# Reading a minibinder's interface with thioredoxin

The starting design is a 93-residue minibinder that sits against a thioredoxin from the Terrabacteria group, using mainly its three β-strands.

Target sequence: MSKLDITSFEDFKEKIAGNETVLVDFYAVWCGPCKMTAPIIEEIAAEAQDFKVYKVDVDNVPDAAVAYGVSSIPTIISFKGGKEHARHIGYGDKNTLLALLK

Starting binder sequence: DKEAEEFFEFLEKIAEKRRKLKRKPLSEEDKKELDKRVKYFKENLGEKYGFKEKVMEVPDPDDPNKTYLLRIIRMKEPNGLERGILIMYKLNQ

Co-folded model of the target and the binder:
């Protein structure tokens, strides 16, 4: 479990609320493409300066997946001002995922 | 393996519909078709593709008296990577 992991729906709502841009990786531990995306998400998180990065394990926090209509994994969603801004479905490279912040 | 390819294509169509529906459940028609195709695939091709599913009840974030059924389908693609599709039904209507 990464320190980026959100552990409850209440924690999820708190983390995406506010003025900061938030990037969330919806994943599962058994998902192959999710495993390929994970190191890219960690790299983005390590370099983040004006946004936050979190992860949601859909097995542990299914409420978050339901609330935002996540239909396949991985799905990476950016939030601005507590609202979904953009999403990418499936594996994405660093530039693709960073584009979600624009 | 045409039957498997057809099933994967169907799941992609369902996933696309689910994405457009966001928090709304699949139509009853799509739910019936999905159940039928999943049952067939599970029974006839499931072991070959490592088919697994998990069903969990998830509260409606807007109404604590309502519940969704979240179905998570896992299977291995020919390249050996396991993928997942999330499908939501409304349970308590």

The binder's third strand makes backbone hydrogen bonds from E82, G84 and L86 to target G32, I73 and S71, respectively. Binder I72, R74 and E82 pack against target W30. Binder M56, V58, Y68, L70 and M88 cover the helical patch around target P62 and V66, and binder K54 forms a salt bridge with target D59.

All structures and binding effects here are computed, so however reasonable they look, none is a measurement. Each step is compared with the parent, the best design up to that point, and every replacement is in the binder.

## Step 1: L86->K

Does L86->K reduce the binder's predicted affinity for the target? Yes, it reduces it sharply. In the parent, L86 on the third strand packs against target V58, V70, S71 and I73, while the variant has no reliable docked structure. Lysine probably fails here because it brings a charge into largely nonpolar surroundings.

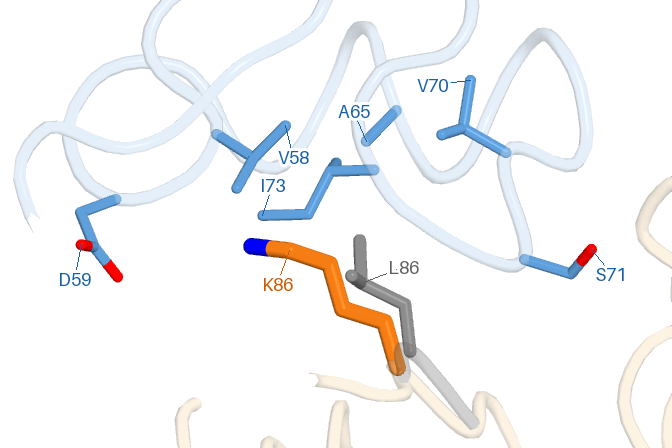
L86->K, laid onto the parent's pose near target V58, V70, S71 and I73, with the old side chain gray, the new one orange and target residues blue. The close-ups each come from a single predicted structure, whose polar contacts are dashed; only those that persist from model to model count as bonds in the text.

## Step 2: R74->Q

If R74->Q were adopted, would it be worth keeping? No, predicted binding declines. R74, on the second strand, lies against target W30, and with glutamine the binder's placement becomes uncertain. Arginine's long chain and flat, positive tip suit an aromatic ring, and a shorter, neutral amide may be a poor substitute.

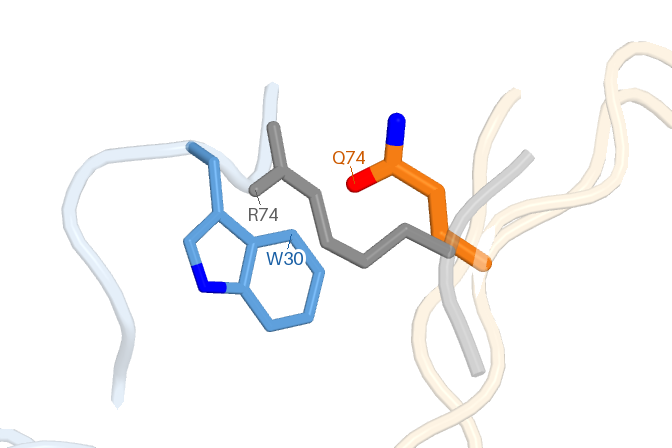
R74->Q beside target W30.

## Step 3: E82->S

Does E82->S send predicted binding up, send it down, or leave it flat? Down. E82 packs on target W30 and bonds through its backbone to G32, whereas the variant cannot be placed with confidence. Serine could still make that bond, so the likelier loss is the side chain's reach toward the tryptophan.

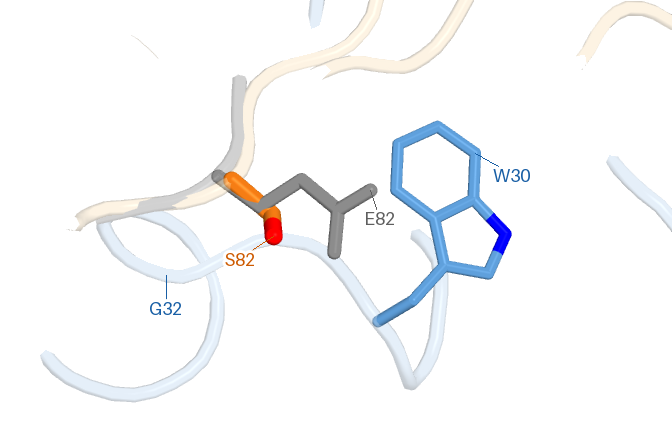
E82->S with target W30 and G32.

## Step 4: K22->R and L86->F

What is the expected binding outcome of K22->R with L86->F? Probably greatly diminished binding. Binder K22, in a loop, only grazes target G69, while L86 is well packed. No dependable pose emerges for the pair. A rigid ring may crowd the space that leucine fills, but this step cannot separate the two replacements.

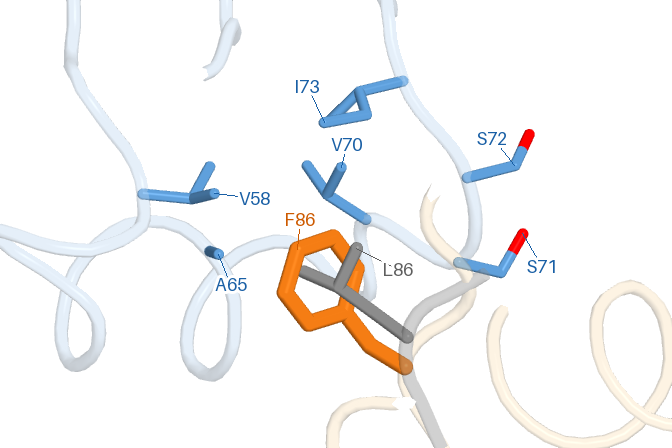
L86->F among target V58, V70, S71 and I73.

## Step 5: L86->I

How does L86->I alter the way the binder recognises the target? Modelled recognition worsens. Isoleucine matches leucine in size and greasiness, yet the fit against target V58, V70 and I73 gives way to an uncertain pose. Isoleucine branches closer to the backbone, which suggests that this site reads shape as well as hydrophobicity.

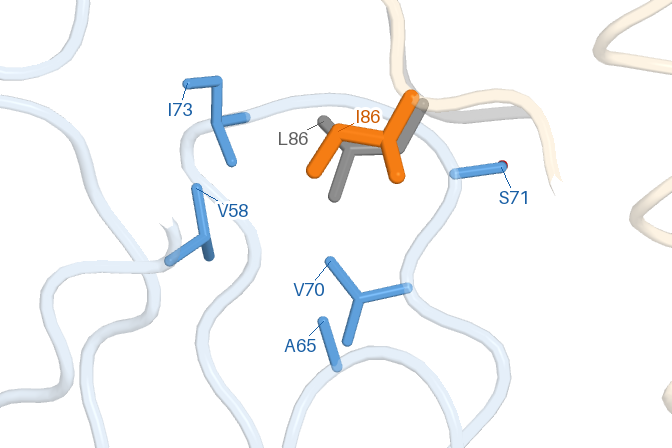
L86->I near target V58, V70, S71 and I73.

## Step 6: L81->A

Does L81->A lower the predicted affinity? Yes, it does. L81, on the third strand, makes only glancing contact with target G32 and M36, but trimming it leaves no trustworthy complex. Even light nonpolar cover may be useful here, or the leucine may steady the binder's own strand.

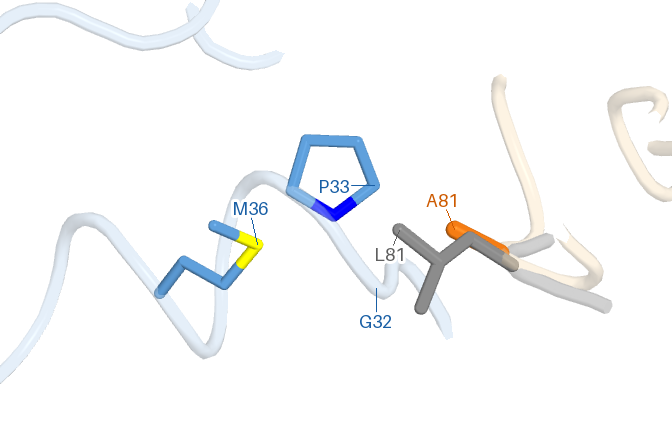
L81->A facing target G32, P33 and M36.

## Step 7: R74->Y and E82->F

Would R74->Y with E82->F be worth keeping for binding purposes? No, predicted binding falls steeply. Both original side chains pack on target W30, and with two aromatics in their place the docking is unresolved. Rings can stack on tryptophan, but these may fit less well than long, flexible chains. Neither replacement can be blamed alone.

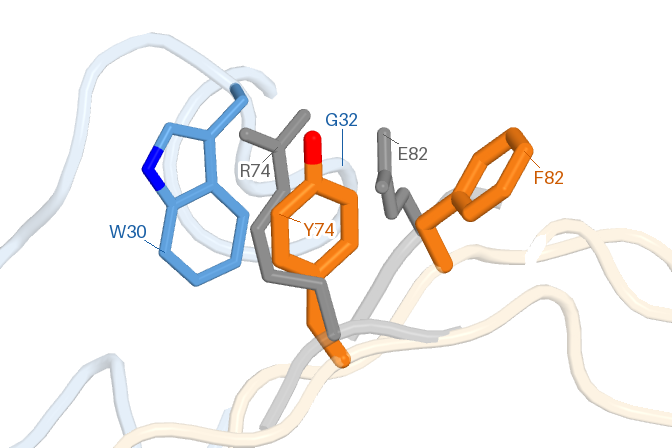
R74->Y and E82->F, laid onto the parent's pose by target W30 and G32.

## Step 8: I85->L

Up, down or flat: where does I85->L take predicted binding? Down. Both side chains merely brush target S71 and S72, so the local contacts do not explain the decline. Elsewhere, binder Y68 loses its packing on target V66. Isoleucine favors strands more than leucine does, so a subtle shift in the sheet is one possibility.

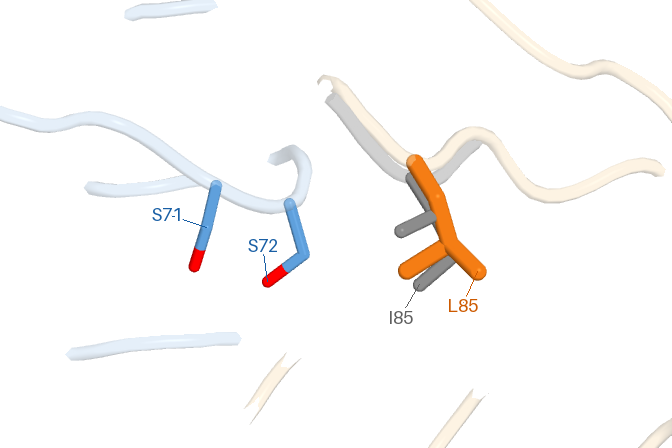
I85->L next to target S71 and S72.

## Step 9: K36->R and L81->F

What outcome is expected from K36->R with L81->F? Probably improved binding. Position 36, in the binder's second helix, has no lasting target contact before or after. F81 packs on target G32 and M36, which leucine scarcely reached. A broad ring suits an exposed glycine and a methionine, and this reading agrees with the decline for alanine, although the two replacements are not tested apart. Both carry forward into the new parent.

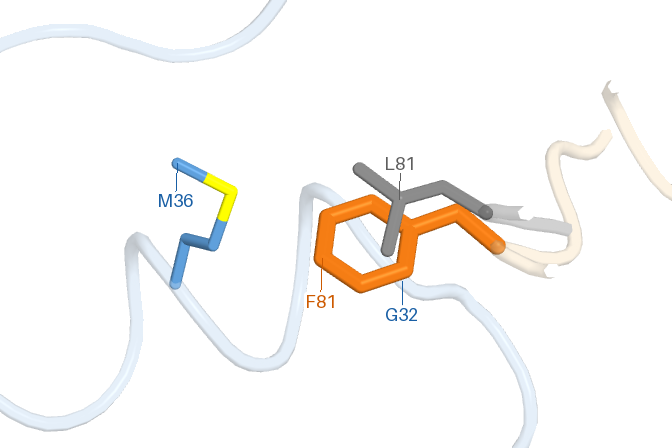
L81->F against target G32 and M36.

## Step 10: A15->I and R74->E

How do A15->I and R74->E together alter recognition of the target? Modelled recognition becomes much worse. In the parent, A15 in the first helix just reaches target I89, and R74 rests on W30. The variant has no credible pose. Glutamate gives up arginine's length and reverses its charge beside the ring, but the bulkier I15 could also contribute.

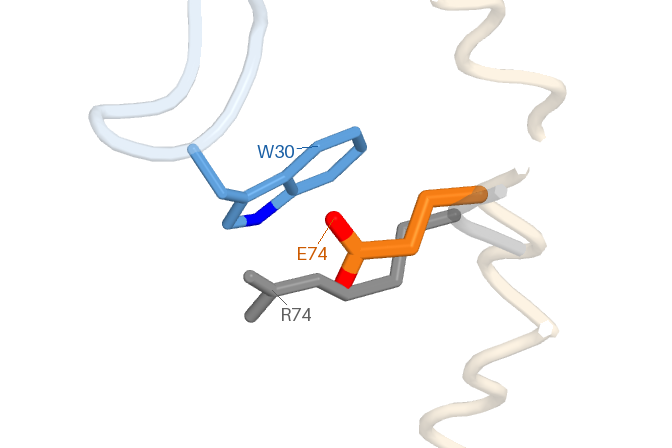
R74->E beside target W30.

## Step 11: V58->L and I85->N

Do V58->L and I85->N reduce the predicted affinity? Yes, by a wide margin. Binder V58, on the first strand, packs on target P62, D63 and V66, while I85 skims S71 and S72. The variant's position on the target is undetermined. Both replacements remove a β-branched residue, which may unsettle the sheet, but their shares of the loss are unknown.

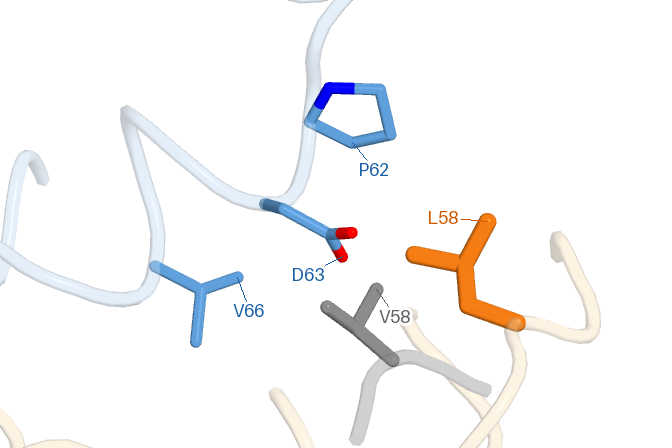
V58->L facing target P62, D63 and V66.

## Step 12: M88->A

If M88->A were adopted, would it be worth keeping? Yes, predicted binding improves. M88, on the third strand, packs on target V66, G69 and V70, whereas alanine only grazes V66. Meanwhile, binder K22 gains a hydrogen bond to the backbone of target H85, and binder R18 moves near the like-charged target R87. Removing bulk may let the binder settle differently, though the contacts give no complete explanation. This variant becomes the parent.

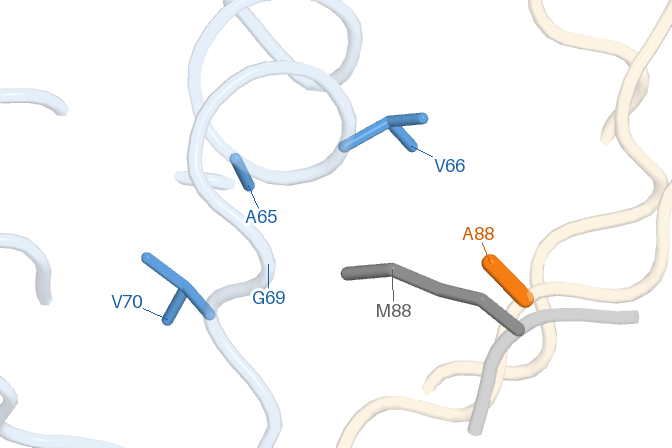
M88->A near target V66, G69 and V70.

## Step 13: K22->R

Is predicted binding up, down or flat with K22->R alone? Down. In this parent, binder K22 packs on target E84 and makes hydrogen bonds involving H85 and R87. Arginine keeps the charge but holds no stable contact, perhaps because its wider tip fits poorly. Binder R18 also loses its bond to the backbone of target G69, binder R23 leaves target Y68, and binder R19 takes over from R18 near target R87.

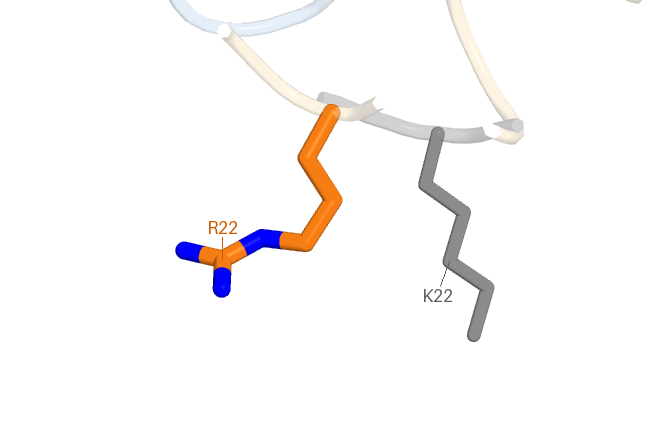
K22->R, with the old binder laid onto the new pose and no target residue close enough to draw.

## Step 14: G84->Y

What is the expected binding outcome of G84->Y? Probably much weaker binding. G84 makes a backbone hydrogen bond with target I73, and the tyrosine variant has no convincing pose. Lacking a side chain, glycine lets two backbones approach closely, and a large ring probably obstructs that approach.

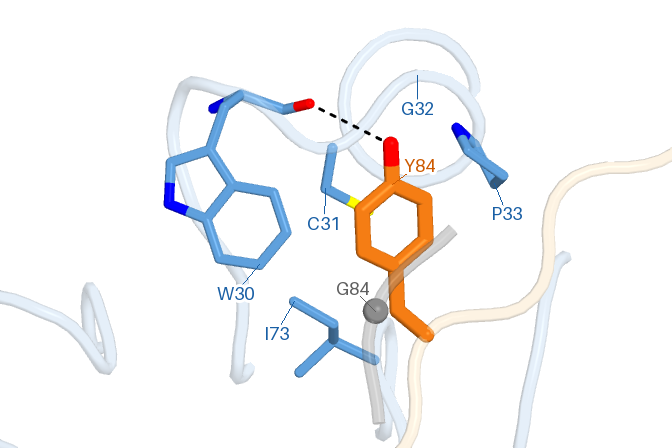
G84->Y near target W30, C31, P33 and I73.

## Step 15: L70->I

How does L70->I change the binder's recognition of the target? Modelled recognition worsens greatly. L70, on the second strand, packs on target P62 and V66, and its isomer cannot be docked reliably. As at position 86, moving the branch toward the backbone may spoil a close nonpolar fit.

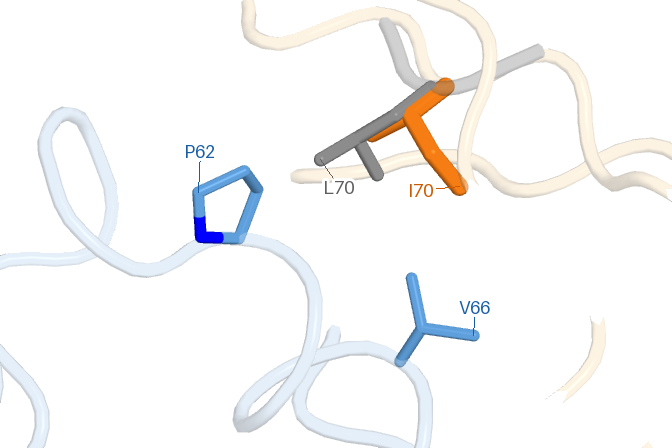
L70->I facing target P62 and V66.

## Step 16: L86->P

Does L86->P reduce the predicted affinity? Yes, severely. In this parent, L86 packs on target V58 and S71 and pairs with the S71 backbone. With proline, no clear binding arrangement remains. Proline lacks an amide hydrogen and distorts strands, so it probably disrupts that pairing as well as losing leucine's fit.

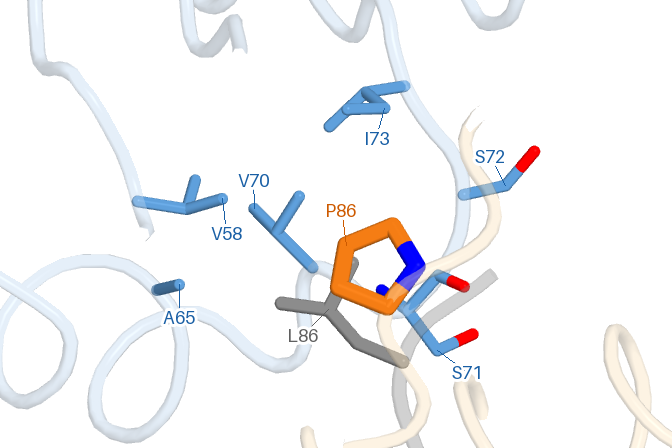
L86->P among target V58, V70, S71 and I73.

## Step 17: K90->R

Would K90->R be worth keeping for binding purposes? Yes, predicted binding improves. Neither side chain at this third-strand position contacts the target consistently, so any effect is presumably indirect. Binder F81 regains packing on target G32, and binder E82 on W30. Binder R18 and K22 lose their bonds to the backbones of target G69 and H85, and binder R19 replaces R18 near target R87. Why arginine brings this about is unclear. The replacement is kept.

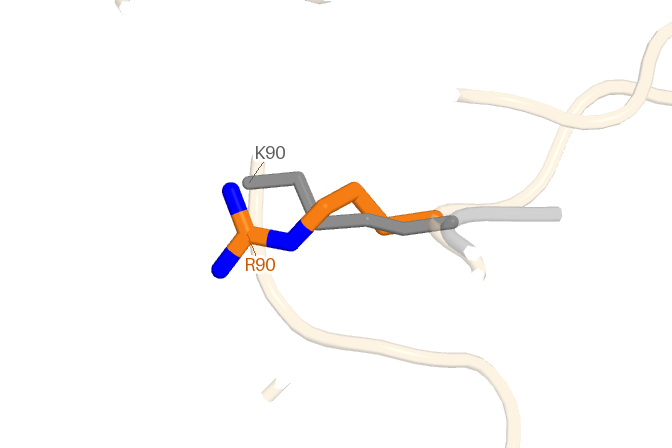
K90->R, with no target residue close enough to draw.

## What this target wants from a binder

The best design carries K36->R, L81->F, M88->A and K90->R. It is predicted to bind far better than the starting design, and its interface is modelled with confidence.

Final binder sequence: DKEAEEFFEFLEKIAEKRRKLKRKPLSEEDKKELDRRVKYFKENLGEKYGFKEKVMEVPDPDDPNKTYLLRIIRMKEPNGFERGILIAYRLNQ

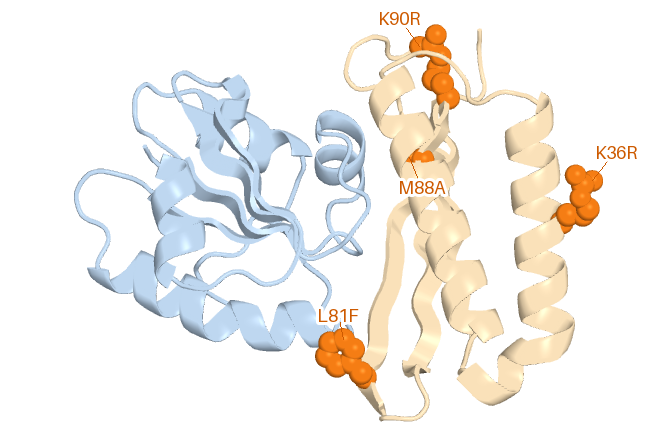
The final complex, with the target pale blue, the binder pale orange and the side chains that differ from the start as orange spheres.

The predictions favor a binder strand that pairs with the target's backbone at G32 and S71. Along it, they favor leucine at 86 against target V58 and I73, glycine at 84, isoleucine at 85 and a small side chain at 88. Phenylalanine at 81 covers target G32, P33 and M36, though its apparent benefit comes paired with K36->R.

Around target W30, the models prefer the long side chains of binder R74 and E82, with I72 alongside. At target P62 and V66, they favor closely fitted nonpolar residues, especially binder L70, accompanied by M56, V58 and Y68. The salt bridge from binder K54 to target D59 persists but is untested. Arginine is preferred at binder position 90, away from direct contact.

The predictions argue against charge or proline at 86, bulk at 84, arginine at 22, and shorter side chains at 74, 81 or 82. They also warn against treating leucine and isoleucine as interchangeable, since that swap lowers predicted binding at positions 70, 85 and 86.